# Minibinder mutations against a Cucurbitaceae RWP-RK protein

The target is an RWP-RK domain-containing protein from Cucurbitaceae.

Target sequence: MVVHRNRVKQSDSVFPFLFFKSQSEQRQRAGRMTVNDLKEYLHLPISEAAKKMNLCLTVVKKICRRSGLRRWPYRKVKSYQRKMGALGTRLRSRDAETRARAEAEMERLRQELAQFCAGIVPD

Starting binder: MSLKEELTQSIYRSLLRGREQGKSDERIVRTWKLVAILVYKPMGLSDEEIREAIERARRLVNQ

Predicted complex (target, then binder):
Amino acid sequence: MVVHRNRVKQSDSVFPFLFFKSQSEQRQRAGRMTVNDLKEYLHLPISEAAKKMNLCLTVVKKICRRSGLRRWPYRKVKSYQRKMGALGTRLRSRDAETRARAEAEMERLRQELAQFCAGIVPD
Amino acid sequence: MSLKEELTQSIYRSLLRGREQGKSDERIVRTWKLVAILVYKPMGLSDEEIREAIERARRLVNQ
């Protein structure tokens, strides 16, 4: 009884204990994880996602391989966001032809992104 | 066109194409939920708006 409350009280900002649990326990936790568990972190660089999941990067990469997640999407998603953002002014252009070309390019980018996401989501 | 409307139309077109390729609507929707989380939410689309876009795209493809 005495020891378990210790984790809470000693948490006057000492959290290494939570991660110091054995490598065996970390591997067991990771072994139960699926792509569903990764979804909320996919918007981050993989190193930051690993940190938030309290896992080392190697373990996260192993979960990805096991789950069929062939590529971590952060860099690709950022590239598309940049390209889509760059179209903003042209999408609001007074020239109808300029707007139409920007809308076509936007749709092309959305289709490419969806194909990328389909390749990383299990069937 | 608004972000929600753009998302709706893109999902609708993807559902049409997916059916031609023998893919289930559910597989297409799972893909677009990921697209929405990664791109549309950071651009300001709410969870409710994403849900509504998906629901509307499903209705459009079933007309």

All structures and binding outcomes here come from computation, and none is measured.

## The second helix

Step 1 mutates the binder's Leu38 to Met. The leucine packs against target Leu42, His43, Pro73 and Val77, and forms a backbone hydrogen bond to Gln81. The binder is now predicted to bind less readily than its parent, the starting design. Met loses His43 and the hydrogen bond, which suggests a poorer fit.

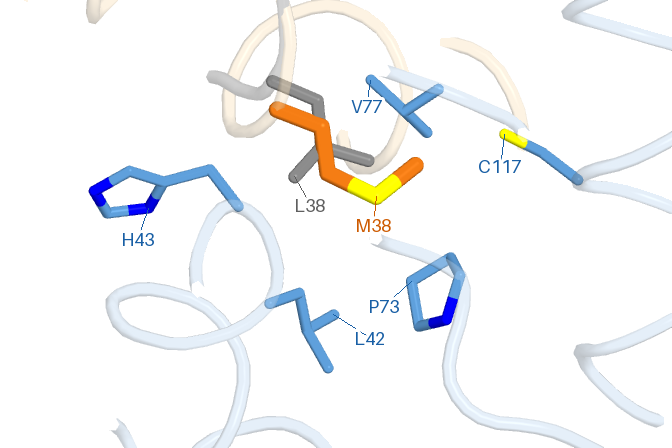
Leu38 to Met beside target Leu42, His43, Pro73 and Val77, with the old side chain gray, the new one orange and target residues blue. These views use one predicted model apiece and draw its polar contacts as dashes; a bond that most other predictions lack is treated as absent in the text.

Step 2 combines Leu38 to Met with Ser10 to Ala, replacing a first-helix serine that hydrogen-bonds to target Glu107. The modelled interface is likely worse than the parent's. Ala cannot make that bond, and Met loses the same contacts as before. A new salt bridge from binder Arg17 to target Glu107 apparently does not compensate.

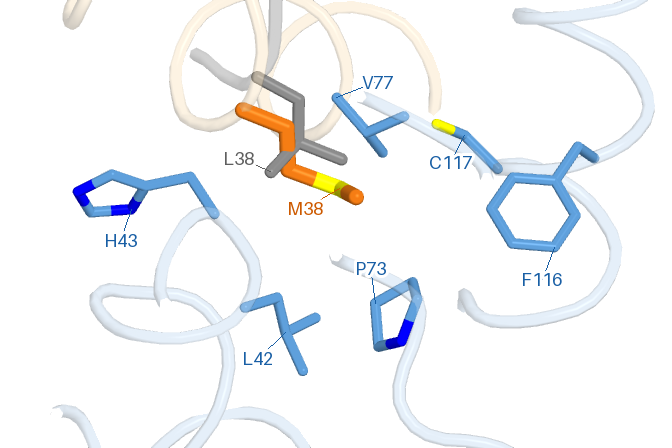
Leu38 to Met among target Leu42, His43, Pro73 and Val77.

Step 3 changes Arg30, which only grazes target Pro122 and Asp123, to Met. The variant shows reduced predicted binding. Met settles against target Val121, so the contacts offer no clear explanation.

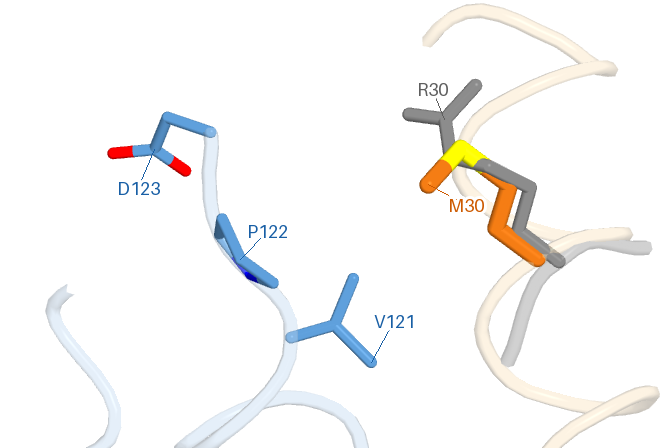
Arg30 to Met near target Val121, Pro122 and Asp123.

## The charged flanks and the helical core

Step 4 mutates Glu6, the first-helix partner of target Arg110 in a salt bridge, to Trp. With Trp in place, the binder falls far below the parent in the prediction. The ring lies against Arg110, but packing is probably a poor substitute for the charge pair.

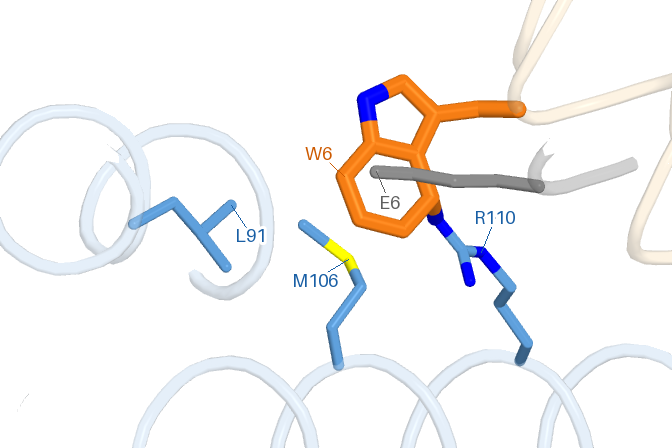
Glu6 to Trp near target Leu91, Met106 and Arg110.

Step 5 makes two second-helix mutations, Arg30 to Glu and Thr31 to Ile. Arg30 has little contact, while Thr31 rests on target Ala114, Cys117 and Ala118. This binder is expected to bind more strongly, and it becomes the parent. Glu30 forms a salt bridge with target Lys39, and Ile31 extends the threonine's contacts to Val121. Charge pairing and a better nonpolar match are both plausible, and this step cannot separate them.

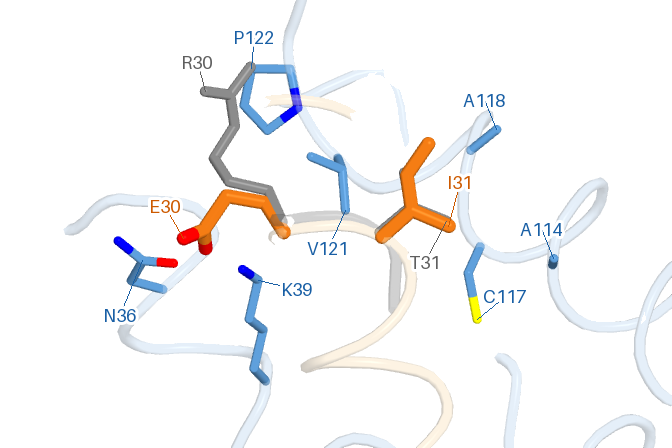
Thr31 to Ile and Arg30 to Glu, with target Lys39, Ala114, Cys117, Ala118 and Val121.

Step 6 changes Glu30 to Phe and Leu38 to Ala. In the parent, Glu30 pairs with target Lys39, and Leu38 touches target Leu42, His43, Val77 and Gln81. The binder is now predicted to bind far less readily. Phe packs against target Val35, Asn36, Lys39 and Val121, while Ala retains only Val77 and the backbone bond to Gln81. An underfilled pocket is a likely cause, though the salt bridge disappears too.

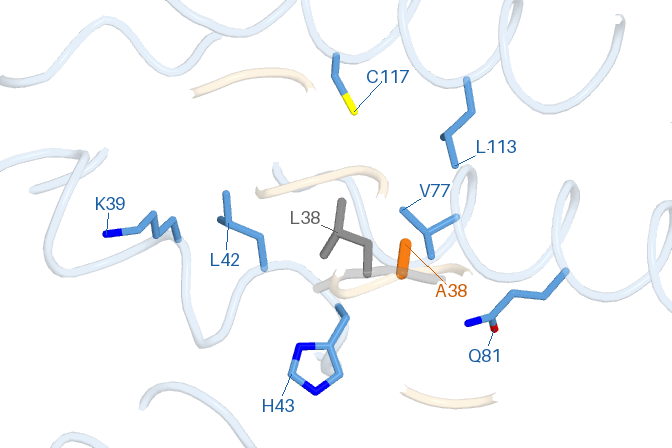
Leu38 to Ala with target Leu42, His43, Val77 and Gln81.

## The first helix

Step 7 makes Ser10 to Ala alone. Here the serine hydrogen-bonds to target Glu107 and Arg110. The modelled interface is about equal to the parent's, and the parent stays. Ala only brushes Arg110, so those bonds seem to add little, perhaps because water serves these charged groups equally well.

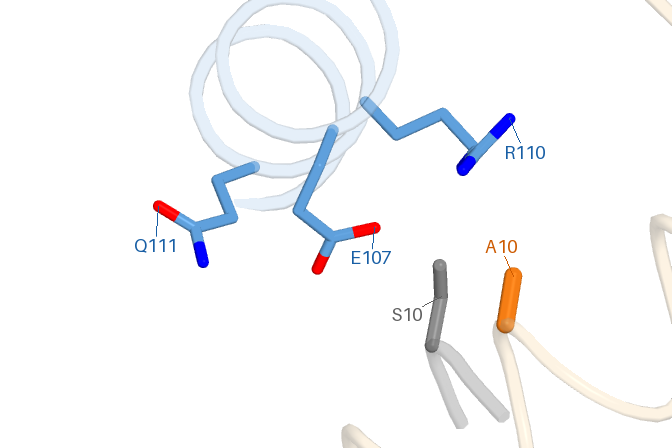
Ser10 to Ala facing target Glu107, Arg110 and Gln111.

Step 8 mutates Glu6 to Arg and Glu30 to Val, replacing the salt-bridge partners of target Arg110 and Lys39. The variant shows reduced predicted binding. Arg6 pairs with target Glu103 instead, and Val30 touches target Val121. The new contacts apparently do not repay the lost ones, but either mutation could be responsible.

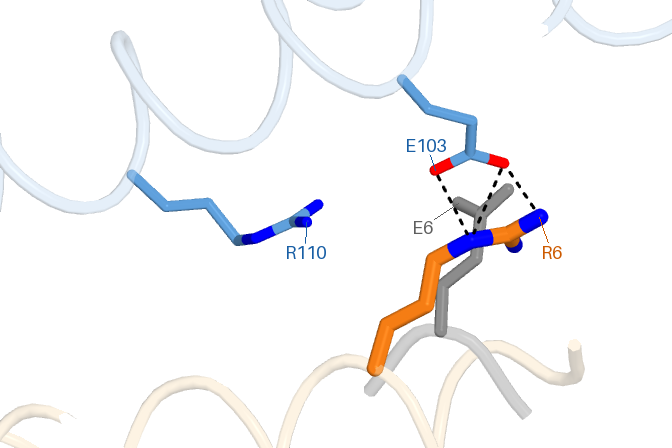
Glu6 to Arg with target Glu103 and Arg110.

## Around the target's C-terminus

Step 9 changes Arg27 to Phe and Leu34 to Ile, both on the second helix. Arg27 hydrogen-bonds to the backbone of target Ala118, Val121 and Pro122 and forms a salt bridge with Asp123. Leu34 contacts target Lys39, Leu42, Cys117 and Ile120. With both mutations, the binder greatly underperforms the parent in the model. Phe lies along the same tail without the polar bonds, although binder Lys23 takes over the pairing with Asp123. Ile, which branches closer to the backbone, misses Leu42 and Ile120. Both losses may matter.

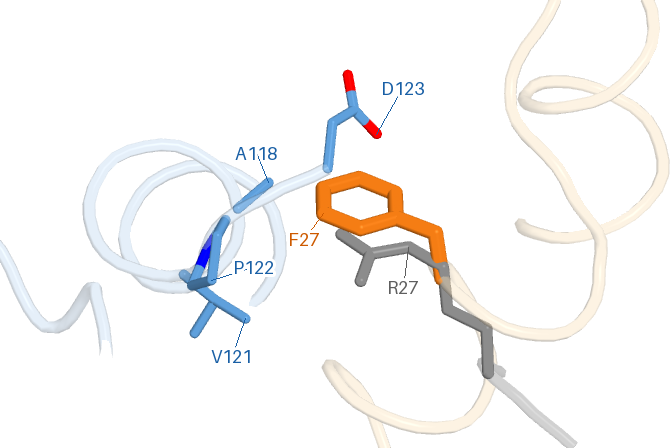
Arg27 to Phe beside target Ala118, Val121, Pro122 and Asp123.

Step 10 mutates the same tail-binding Arg27 to Glu. This binder is expected to bind less strongly. Glu hardly reaches target Asp123, and binder Ile31 loses target Cys117 and Val121. An acid cannot donate hydrogen bonds to backbone carbonyls, and it is probably repelled by Asp123.

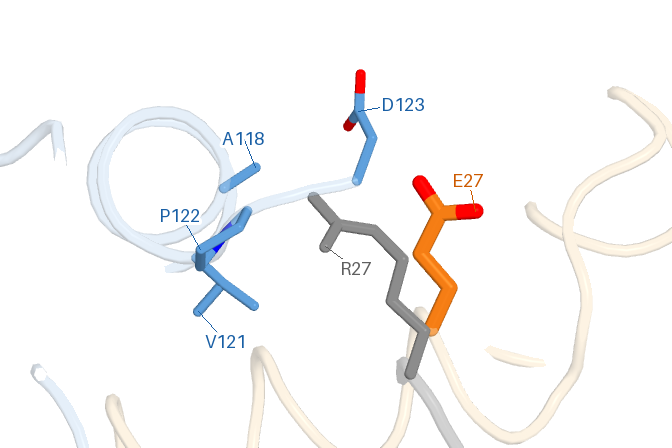
Arg27 to Glu beside target Ala118, Val121, Pro122 and Asp123.

Step 11 changes Glu30 to Asp and Leu34 to His. Both old residues contact target Lys39, and the leucine also reaches Leu42, Cys117 and Ile120. The binder is now predicted to bind far less readily. The shorter Asp touches target Val121 and makes no salt bridge, while His contacts only Cys117 and Val121. A polar ring plausibly suits this largely nonpolar site poorly, though its effect is not isolated.

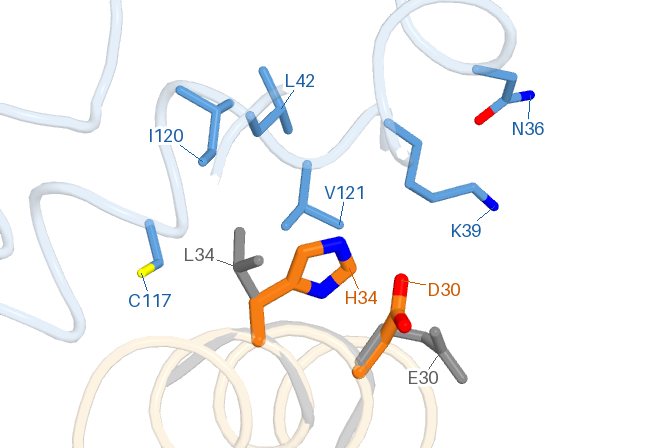
Leu34 to His and Glu30 to Asp, with target Lys39, Leu42, Cys117, Ile120 and Val121.

## The pocket at target Val77 and the binder's periphery

Step 12 makes Leu38 to Met in the parent carrying Glu30 and Ile31. The leucine touches target Leu42, His43 and Val77, with the backbone bond to Gln81. The modelled interface is likely better, and this variant becomes the parent. Met gives up His43 but gains Pro73 and Cys117, and unlike in steps 1 and 2 it keeps the Gln81 bond. The mutations at 30 and 31 may seat the helix so that the flexible methionine fits.

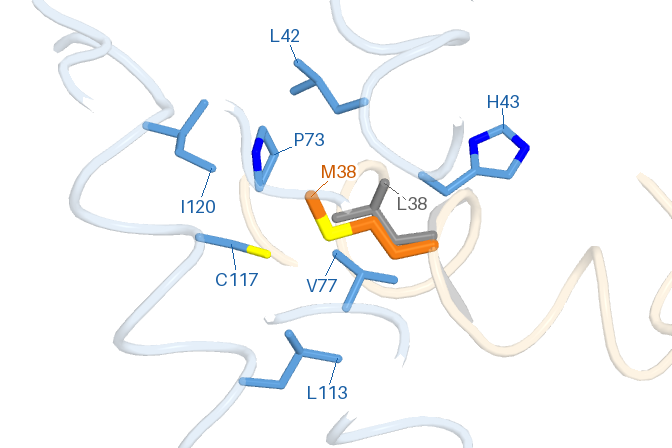
Leu38 to Met with target Leu42, Pro73, Val77 and Cys117.

Step 13 combines Ser10 to Ala with Asp47 to Ser. Ser10 still bonds to target Glu107 and Arg110, while Asp47, on the third helix, has no lasting target contact. The variant shows essentially unchanged predicted binding and is not kept. Ala10 grazes Arg110 and Ser47 stays clear of the target, again suggesting that the Ser10 bonds are dispensable.

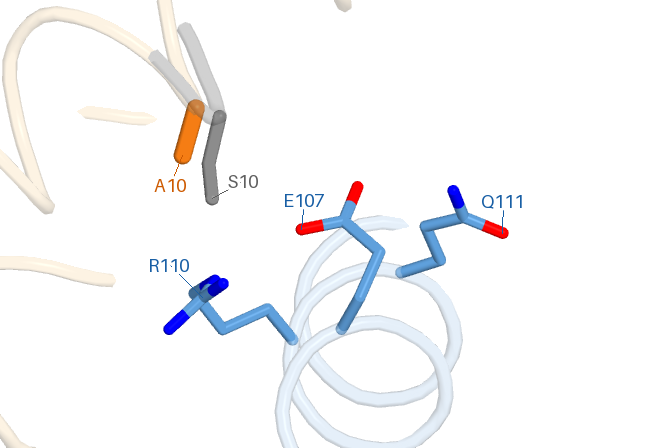
Ser10 to Ala near target Glu107, Arg110 and Gln111.

Step 14 mutates Glu6 to Asp and the binder's Pro42 to Val. Glu6 pairs with target Arg110, and the second-helix proline lightly touches target His43 and Gln81. With these in place, the binder ranks far below the parent in the prediction. It adopts a different pose, with Asp6 making no stable contact and Val42 against target His43, Val77 and Lys78. The shorter acid may fail to reach Arg110, or losing proline may reshape the helix.

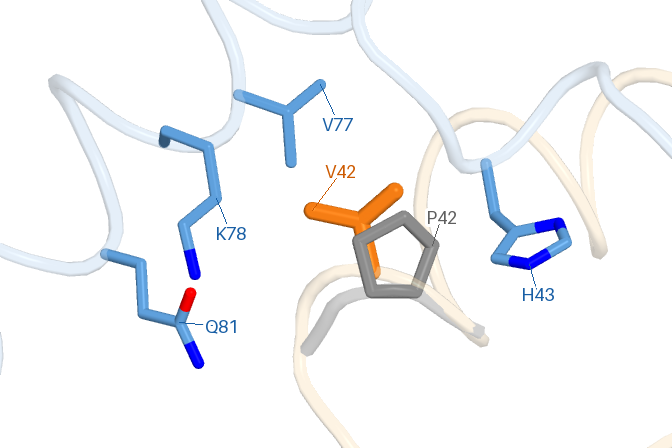
Pro42 to Val near target His43, Val77, Lys78 and Gln81, with the old binder laid onto the new pose.

Step 15 changes Arg13 to Leu and Glu30 to Asp. Arg13, on the first helix, pairs with target Glu107 but lies near the like-charged Arg110, and Glu30 pairs with target Lys39. This binder is expected to bind about as strongly, and the parent stays. Leu13 has no lasting contact and Asp30 only skims target Val121. Neither salt bridge seems essential, although relieved repulsion could mask a cost. This also points toward His34 as the main problem in step 11.

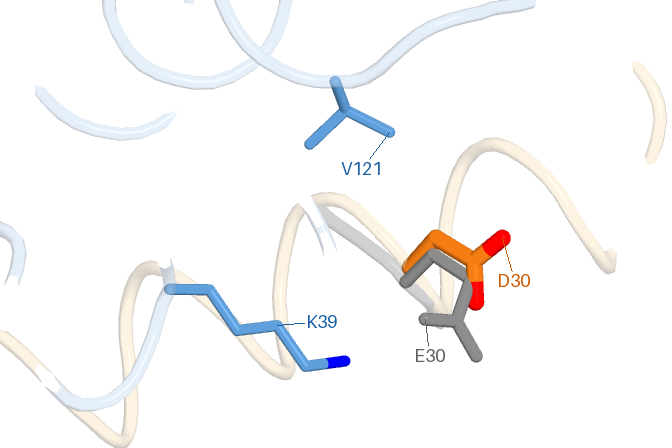
Glu30 to Asp near target Lys39 and Val121.

## The target's last helix and the binder's first

Step 16 reverts Ile31 to Thr. The isoleucine covers target Ala114, Ala118 and Val121. The binder is now predicted to bind less readily. Thr touches Cys117 in place of Val121, and binder Leu34 loses target Leu42. This single mutation supports a contribution from Ile31 itself, probably through its larger nonpolar surface.

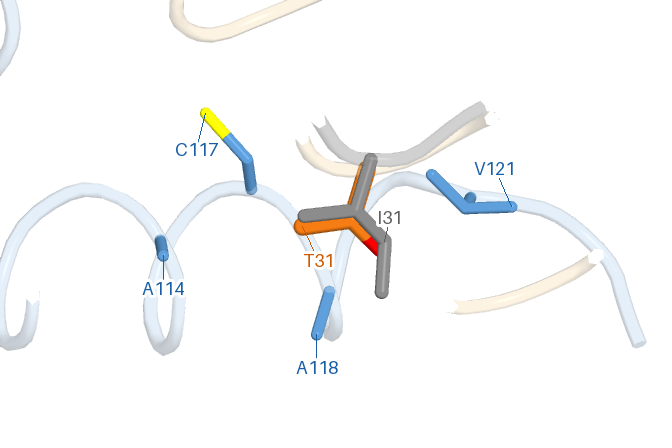
Ile31 to Thr against target Ala114, Cys117, Ala118 and Val121.

Step 17 mutates Gln21, a first-helix residue without stable target contact, to Glu. The modelled interface is about equal to the parent's, and the mutation is not kept. Glu21 also stays off the target, which probably explains the result, and binder Met38 picks up target His43 without evident benefit.

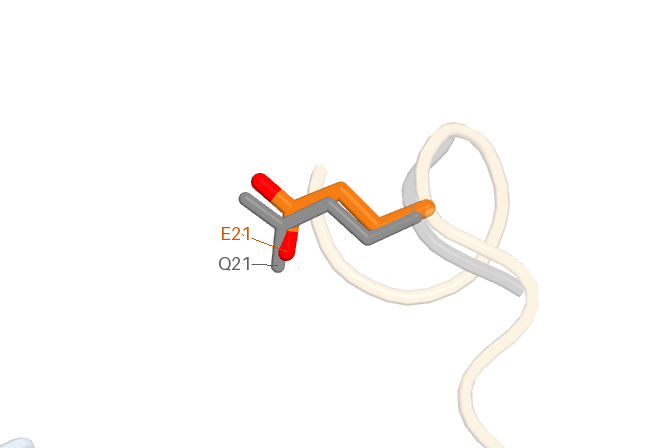
Gln21 to Glu, with no target residue close enough to draw.

## What the target wants

The best design is the step 12 variant, carrying Arg30 to Glu, Thr31 to Ile and Leu38 to Met. Its interface is confidently modelled, and its predicted binding is far better than that of the starting binder.

Final binder: MSLKEELTQSIYRSLLRGREQGKSDERIVEIWKLVAIMVYKPMGLSDEEIREAIERARRLVNQ

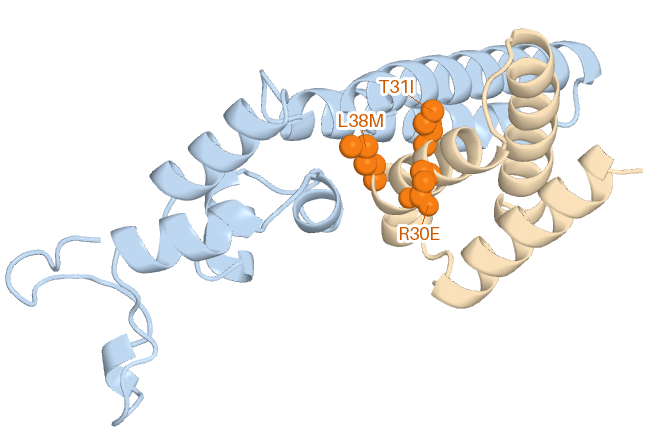
The final complex, with the target pale blue, the binder pale orange and the side chains that differ from the start as orange spheres.

The predictions favor a nonpolar face on the binder's second helix. Ile31 covers target Ala114, Ala118 and Val121, Leu34 reaches Leu42, Cys117 and Ile120, and Met38 fills the pocket at Leu42, Pro73 and Val77. Met is preferred to Leu there only once Glu30 and Ile31 are present. Binder Trp32, Val35 and Val39 add further packing but are untested.

At the edges, the predictions favor Arg27 for the target's C-terminal backbone and Asp123, and Glu6 for target Arg110. Glu30 complements target Lys39, though its salt bridge appears optional. Binder positions 10, 21 and 47, and possibly 13, tolerate the mutations tried.

The predictions argue against Trp at 6, Glu at 27 and Thr at 31. Arg or Asp at 6, Phe at 27, Phe or Val at 30, Ile or His at 34, Ala at 38 and Val at 42 also look unfavorable, but each is seen only alongside another mutation.